The surface our binder covers is a patchwork: a stretch of strand bearing acidic and hydrophobic side chains, several neighboring loops, and an aromatic helix near the end of the chain. It belongs to a Cupin 2 conserved barrel domain-containing protein from the leotiomyceta fungi.

Here is the target: MAAKSGSTPRTGLTNQSRYITDHDNNGRSIFSSFPSEAVYEEINPEMDFFVAYLNNFSPDLNGSADLAKYKQATEGAQPSITIPGGTVLRVCNFAPGSTTAMHRTMSLDVGIVVAGEVELVLDSGETRLLRVGDIAIQRATMHAWRTPSKDKWSRMIFMLQDAQQLEVNGKTLSDDYGGIEVQSFESFSKSVK

And here is the starting design, a helical minibinder of 93 residues: SKPKAQIMLLLLNVNRNLKVILFKNATPEERAKRRVQLRDLKREIWKMKTAEDLDKYTKKWLKEVVKSSKGKITKEDQEVIQAIFDTMVKQFG

The predicted pose of the binder on its target:
Amino acid sequence: MAAKSGSTPRTGLTNQSRYITDHDNNGRSIFSSFPSEAVYEEINPEMDFFVAYLNNFSPDLNGSADLAKYKQATEGAQPSITIPGGTVLRVCNFAPGSTTAMHRTMSLDVGIVVAGEVELVLDSGETRLLRVGDIAIQRATMHAWRTPSKDKWSRMIFMLQDAQQLEVNGKTLSDDYGGIEVQSFESFSKSVK
Amino acid sequence: SKPKAQIMLLLLNVNRNLKVILFKNATPEERAKRRVQLRDLKREIWKMKTAEDLDKYTKKWLKEVVKSSKGKITKEDQEVIQAIFDTMVKQFG
């Protein structure tokens, strides 16, 4: 039995395939040799992530430069929730009864429920229950995801697109992780020199 | 003492920054071992109740990982990892 990702057995959810296409030397369309299996990483006992793709806007597909960038990102540091000037495709598994952190990223997020049910909870106190196939479009809003089932995991696919600066009543909104400082590796590396 | 929302965000930040060092120049076998070590770290951080225990545990964890790295985690790398941990401990409260 081969070890899979760090997530699938505990969730009871079907593992996913993610297929990537490419071109042969004659320009015909083929499937890339890039691994098709979803690789989930356990973030904590209540949540797994699989980064299925990422790149800057208007990615350079020549010479598979986009796949090299994606591979480098996933083999090294996991990207933050979003990336500047680009898009992240992320699949998340959420534990029964869990609620994620209330947070904001400066992004346009397309979220789709693909297993179980989730509640989208906004900092206004408003909530909406989403079932399989339901879509949430989040416009840089403070939110949390709750999985109301007591015994079943939920799964969502997110496409997160970096967004331009947003102002409400003259105030610039920003990334907000509930007072948690989110720093890049480069920032830490420079701090010790 | 620790709200789960804050721990989740701390874990996201720590996870991505540690992987830069843990996975560099790693063979597939080494990367698999580092994933287990990182998973165990995250599970223990999830359970922590005080900043003092968190600080003590992360220092112990770093020593164990450095030893298992057989020199691939340099002194400079250790200083960066310690800076990452110090920021997390400060924010843990």

Every structure we discuss is a model, and every binding outcome is a prediction drawn from such models, with nothing measured. Each step mutates the current lead, our best design so far. The mutated residues are always the binder's, and the residues they touch are the target's.

We begin with Q6→M, N13→F and W46→V. In the binder's first helix, Q6 rests on I180, while N13 touches V182 and hydrogen-bonds to the backbone of Q183. W46, in the second helix, lies across N44, P45 and E46. When we assess this variant, its predicted binding is far weaker than the starting design's. It has no reliable placement on the target, so we cannot read new contacts. Giving up both a backbone hydrogen bond and a broad aromatic surface is a plausible cause.

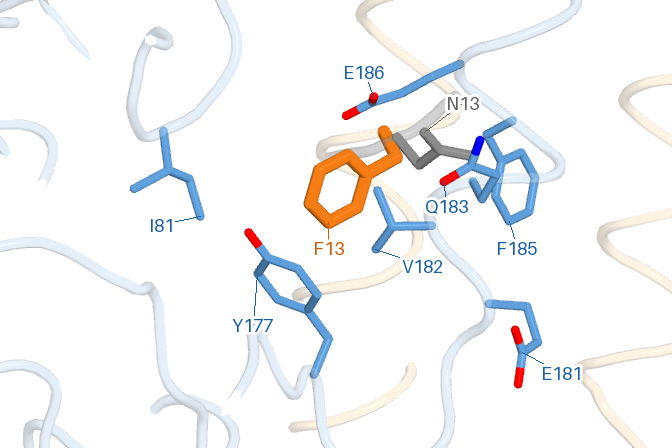
N13→F near target V182, Q183 and F185, with the old side chain gray, the new one orange and target residues blue. Each close-up shows one of several predicted models, with close polar atoms joined by dashes; a bond that most other predictions lack is treated as absent in the text.

Next comes T87→Y, in the fourth helix, where the threonine touches F188. According to the prediction, this makes the binder no better or worse at holding the target. The tyrosine hydrogen-bonds to the backbone of E181 and meets S184 and F185, but the binder also sits differently, so the new contacts may simply offset others. We keep the starting design.

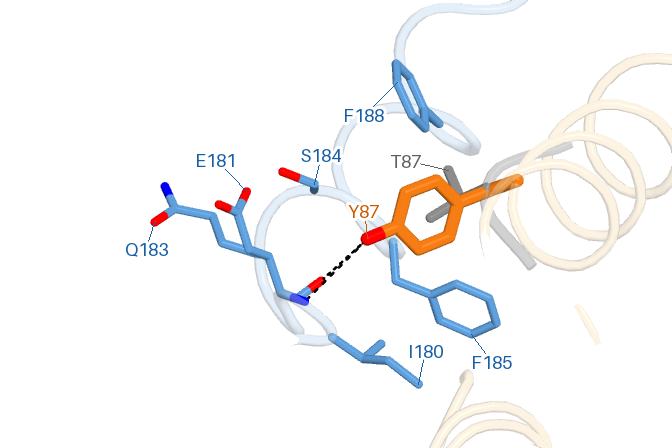
T87→Y among target E181, S184, F185 and F188.

Now take M8→Q, in the first helix, where the methionine nestles against M47 and T100. Applied to the current lead, the mutation is predicted to favor binding. Glutamine keeps the T100 contact and adds a hydrogen bond to the backbone of A101. Farther along, binder K19 and F23 reach target A77 and G76, though binder R16 loses a backbone hydrogen bond. An amide of about methionine's length probably suits this spot because it can satisfy an exposed backbone group. We carry Q8 forward.

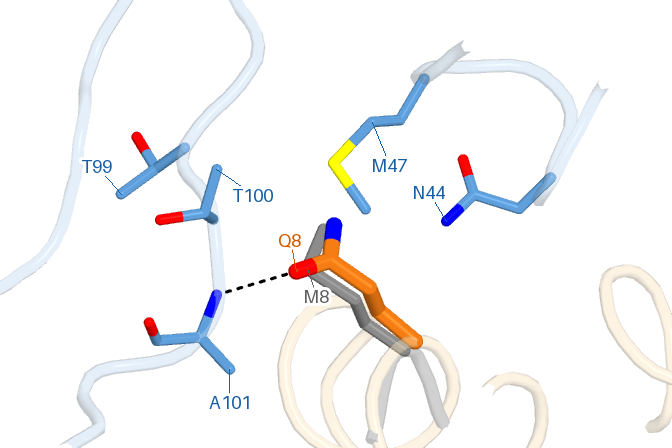
M8→Q beside target M47, T100 and A101.

On the same helix we try N15→I, replacing an asparagine that hydrogen-bonds to E41. The binder with this mutation is predicted to underperform the current lead. Isoleucine finds no lasting contact, presumably because a hydrocarbon side chain has nothing to offer a carboxylate.

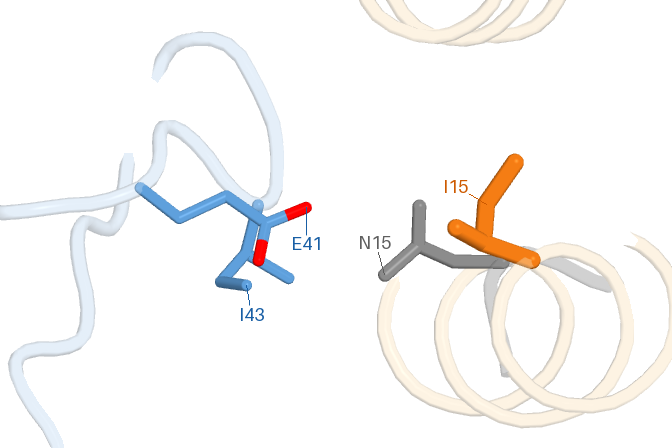
N15→I near target E41 and I43.

We return to position 8 with Q8→N, where glutamine touches T100 and bonds to the A101 backbone. Relative to the current lead, predicted binding deteriorates sharply. Asparagine bonds to N44 instead, and binder K19, V80 and Q91 each lose a contact. The amide is the same but the side chain is one carbon shorter, which suggests that reach matters here.

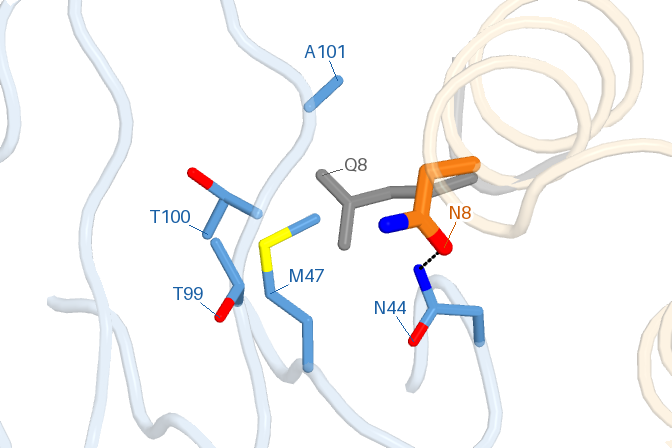
Q8→N with target N44, T100 and A101.

The next step combines V65→L, T87→Y and Q91→E. V65, in the third helix, has no regular target contact. T87 touches F188, and nearby Q91 lies against I180 and E181, bonding to the latter's backbone. The computed verdict is an improved binder. Y87 now bonds to the E181 backbone and lies along E181, Q183 and F188, while E91 only grazes that loop and L65 stays off the interface. The tyrosine may take over the glutamine's job, but it gave no predicted gain alone on the starting design, so we cannot assign it the credit. All three mutations go forward.

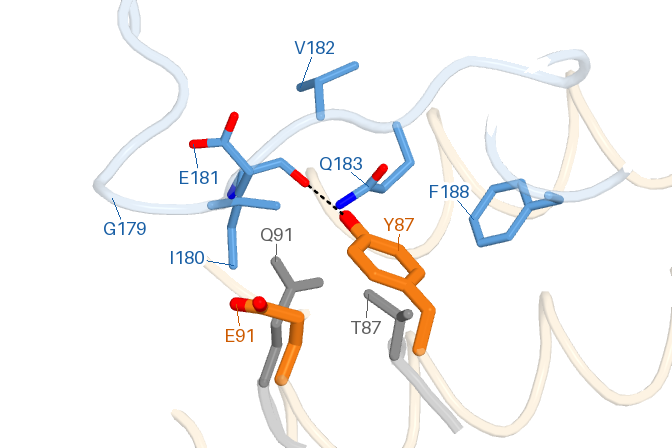
T87→Y and Q91→E beside target I180, E181, Q183 and F188.

Consider L11→T, at a first-helix leucine that only brushes I43 and N44. Here the modelled binding is weaker than the current lead's. Threonine touches N44 and hydrogen-bonds to it, but binder K42 loses its salt bridge to target E41. That trade may be a poor one, and threonine is also less comfortable in a helix than leucine.

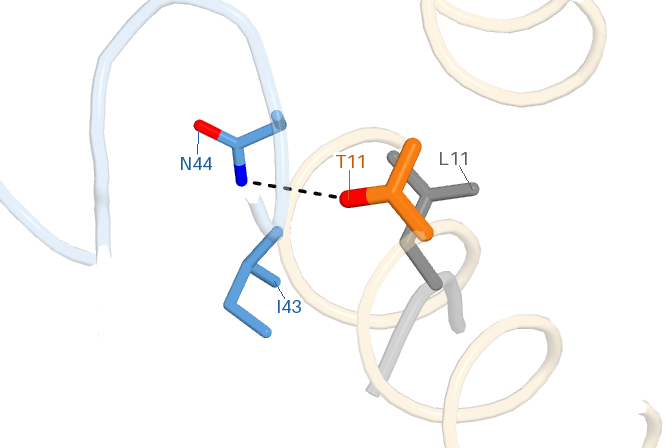
L11→T next to target I43 and N44.

Now we make Q6→I, W46→V and Y87→V together. Q6 touches I180 and bonds to the G178 backbone, W46 covers N44 through E46, and Y87 links the E181 backbone with Q183 and F188. The prediction says this binder is much worse at holding the target. I6 has no stable partner, V46 keeps only P45, and V87 keeps only F188. These short, branched side chains seem to lack the reach and hydrogen bonding of the originals, though we cannot divide the blame.

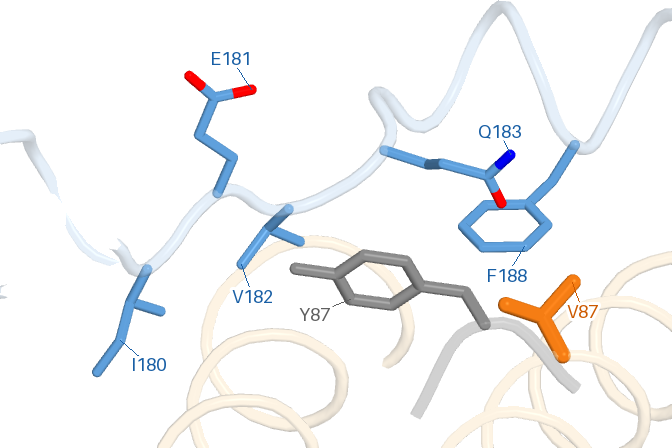
Y87→V facing target E181, Q183 and F188.

Our next set is K42→L, V80→E and Y87→F. K42, in the second helix, forms a salt bridge with E41, bonds to the E42 backbone and touches I43. V80, in the fourth, sits against F185, F188 and S189, and Y87 has its bond to the E181 backbone. Together, the mutations are predicted to strongly disfavor binding. L42 retains only I43, E80 leaves the phenylalanines for V192, and F87 keeps its neighbors but has no hydroxyl to bond with. Lost polar links and a charge beside an aromatic patch could all contribute.

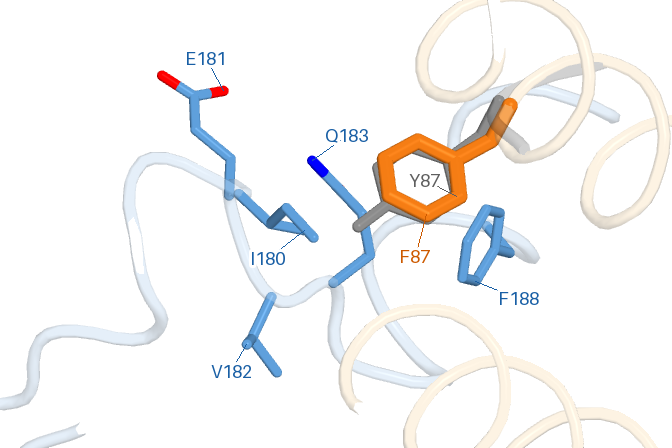
Y87→F alongside target E181, Q183 and F188.

We move to P3→D, R35→H and K42→R. P3, in the loop before the first helix, makes no persistent contact, R35 in the second helix skims T74, and K42 engages E41, E42 and I43. This binder is expected to outbind the current lead. R42 preserves the salt bridge and bonds to the backbones of both E42 and I43, while D3 stays clear and H35 just grazes E41. Elsewhere, binder R31 gains a salt bridge to target E75, and binder R16 bonds to the target's Q78 backbone. Arginine's extra hydrogen-bond donors are an appealing explanation, but no variant isolates them. We adopt all three mutations.

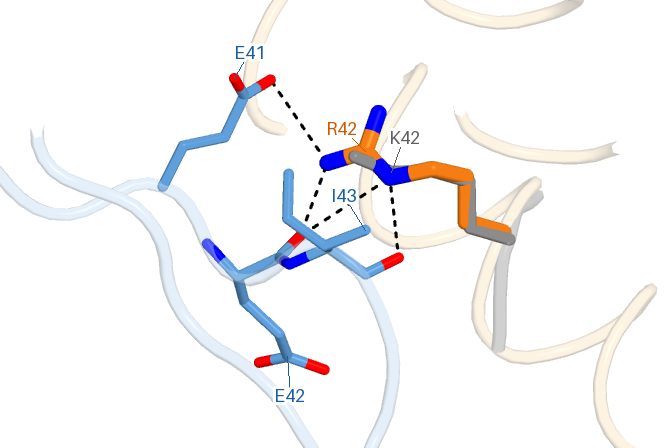
K42→R along target E41, E42 and I43.

Back in the first helix, L10→F replaces a leucine resting on I180. Against the current lead, modelled binding declines. The phenylalanine makes no dependable contact, and binder R16 loses its bond to the target's Q78 backbone. A rigid ring may be harder than leucine to fit against this loop.

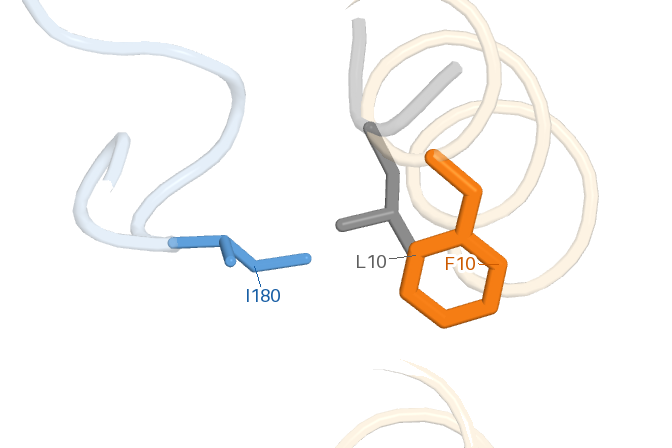
L10→F near target I180.

Then we have R16→M, where the arginine lies along Q78 and P79 and bonds to the Q78 backbone. The predicted verdict is an impaired binder. Methionine touches S80 instead, and binder L10 slips off target I180. The likely lesson is that a long side chain here also needs a polar tip to grip the loop.

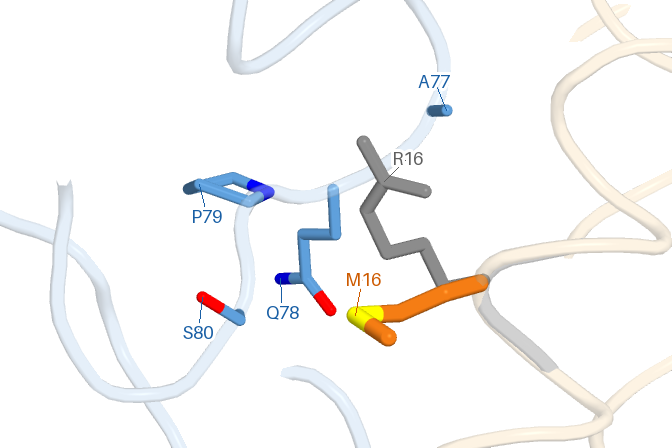
R16→M by target Q78, P79 and S80.

Let us look at Q8→F, N13→F and W46→Y. Q8 bonds to the A101 backbone, N13 touches V182 and bonds to the Q183 backbone, and W46 spans N44 through E46. This variant's computed binding is far weaker than the current lead's. Yet every ring finds company: F8 meets I43, M47 and F49, F13 meets Q183 and F188, and Y46 touches N44 and P45 while bonding to E46. Apparently this does not repay the backbone hydrogen bonds lost at positions 8 and 13, although the individual effects are unknown.

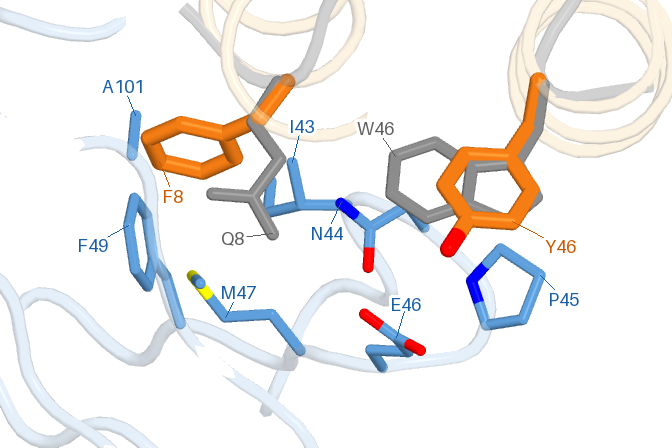
Q8→F and W46→Y among target I43, N44, P45, E46, M47, F49 and A101.

Another combination is L9→H, W46→R and A83→F. L9, in the first helix, sits against A101 and Y177, W46 covers N44 through E46, and A83, in the fourth helix, lightly brushes F188, S191 and V192. By prediction, the binder becomes far worse at holding the target. The model cannot settle on a placement, so we can only suspect the polar replacements for leucine and tryptophan, or crowding by the new ring.

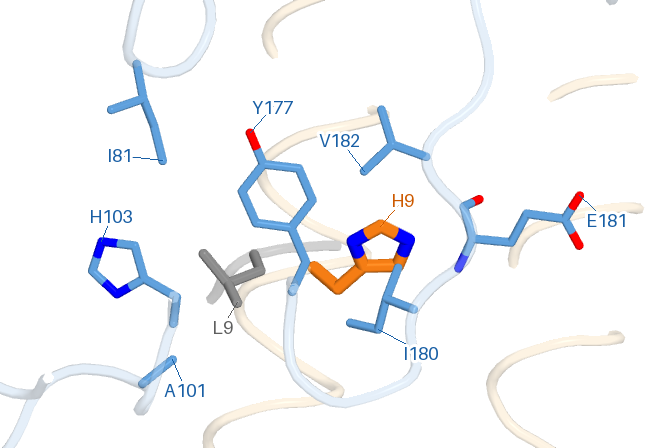
L9→H near target A101, H103 and Y177, with the variant laid onto the earlier design's pose.

With K19→N we change a first-helix lysine that forms a salt bridge with E41 and touches A77. Applied to the current lead, it is expected to disfavor binding heavily. Asparagine touches A77 and Q78, but the salt bridge is gone. Binder N15 also loses target E41, and binder R16 lets go of target Q78. The lysine's charge and length probably help hold this whole stretch of helix in position.

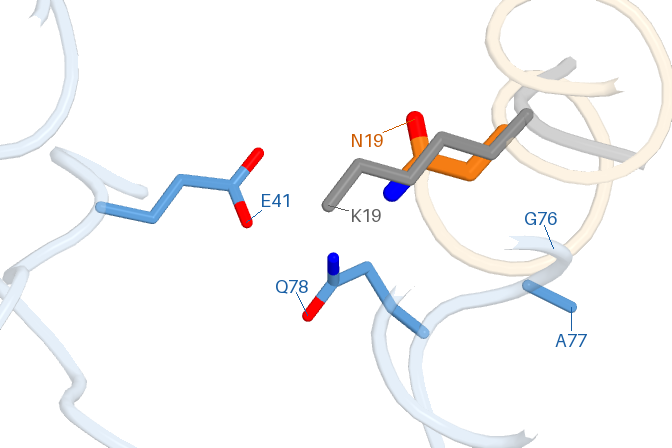
K19→N with target E41, A77 and Q78.

Now for W46→Q, E79→L and Y87→F. W46 lies over N44 through E46, E79 in the fourth helix touches V192, and Y87 bonds to the E181 backbone while contacting Q183 and F188. In the prediction, this binder falls far short of the current lead. Its position on the target is too uncertain to give us contacts. Losing the tryptophan's surface and the tyrosine's hydroxyl are both reasonable suspects.

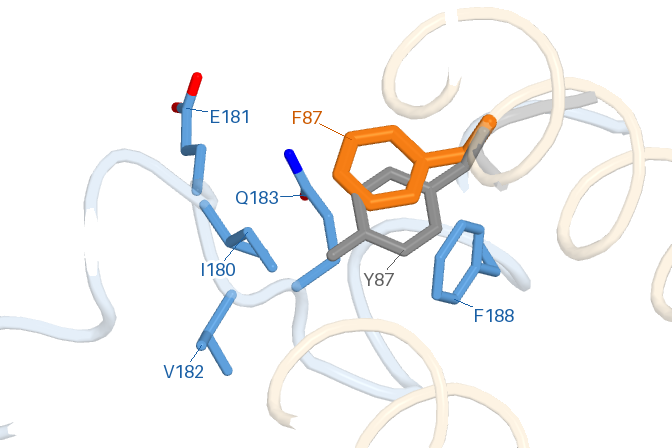
Y87→F near target E181, Q183 and F188, with the variant overlaid on the earlier design's pose.

We turn to L10→F, R31→H and E91→N. L10 touches I180, R31 in the second helix forms a salt bridge with E75, and E91 sits near the like-charged E181. Relative to the current lead, predicted binding drops steeply. F10 does touch I180 here, H31 trades the salt bridge for a bond to the E75 backbone, and N91 has no consistent partner. Binder L12 also loses target I43 and F49. Any relief from charge repulsion seems to be outweighed by these losses.

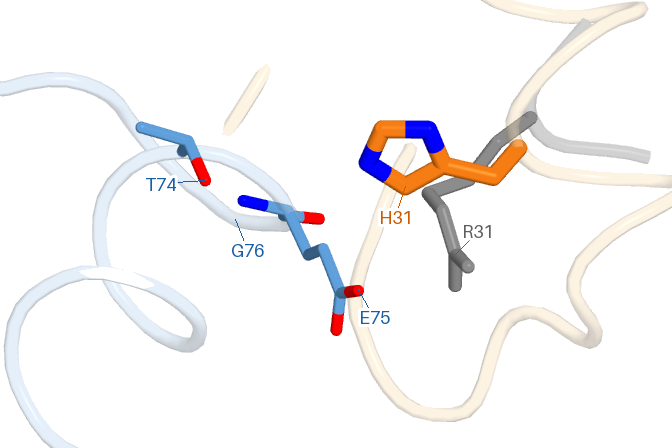
R31→H beside target T74, E75 and G76.

Take L10→F with R31→L and A83→F. Again L10 rests on I180 and R31 pairs with E75, while A83 just reaches F188, S191 and V192. The modelled verdict is a severely impaired binder. F83 makes fuller contact with those same neighbors, but F10 comes away from I180, and L31 abandons E75 for M1. The missing salt bridge and the awkward ring at position 10 may both contribute, and we cannot judge F83 separately.

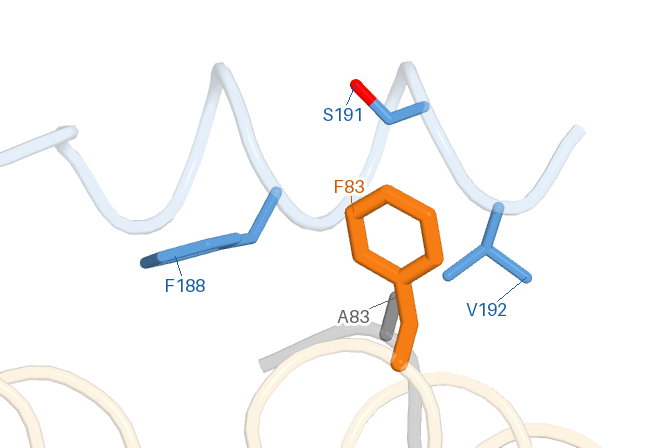
A83→F against target F188, S191 and V192.

Our best design overall therefore carries P3→D, M8→Q, R35→H, K42→R, V65→L, T87→Y and Q91→E. It is predicted to bind far better than the starting design, and its interface is modelled with confidence.

Its sequence is: SKDKAQIQLLLLNVNRNLKVILFKNATPEERAKRHVQLRDLRREIWKMKTAEDLDKYTKKWLKELVKSSKGKITKEDQEVIQAIFDYMVKEFG

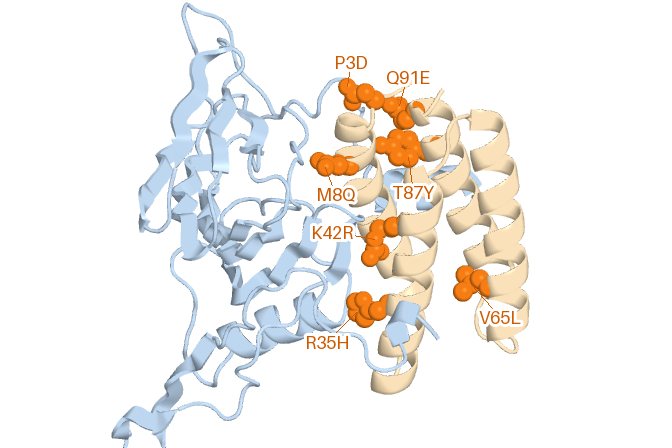
The whole final complex, with the target pale blue, the binder pale orange and the side chains that differ from the start as orange spheres.

So what does this target want? The predictions favor polar side chains that reach its exposed backbone: binder Q8 to target A101, R16 to Q78, N13 and N17 to Q183, and Y87 to E181. They favor positive charge facing its glutamates, with binder K19 and R42 at target E41 and R31 at E75, and a hydrogen-bonding residue at binder position 15. Between these sit the hydrophobic contacts: binder L9 against target A101 and Y177, L10 against I180, L12 against I43 and F49, W46 over N44 through E46, and V20, I21, V80 and I84 around the F185 and F188 patch.

Single mutations give the clearest evidence, and they argue against shortening binder Q8, neutralizing K19, making N15 or R16 hydrophobic, or putting phenylalanine at 10 or threonine at 11. Replacing binder N13, R31, W46 or Y87 is also predicted to fare badly, though only ever alongside other changes. Above all, the predictions discourage trading a well-placed hydrogen bond or salt bridge for extra hydrophobic bulk.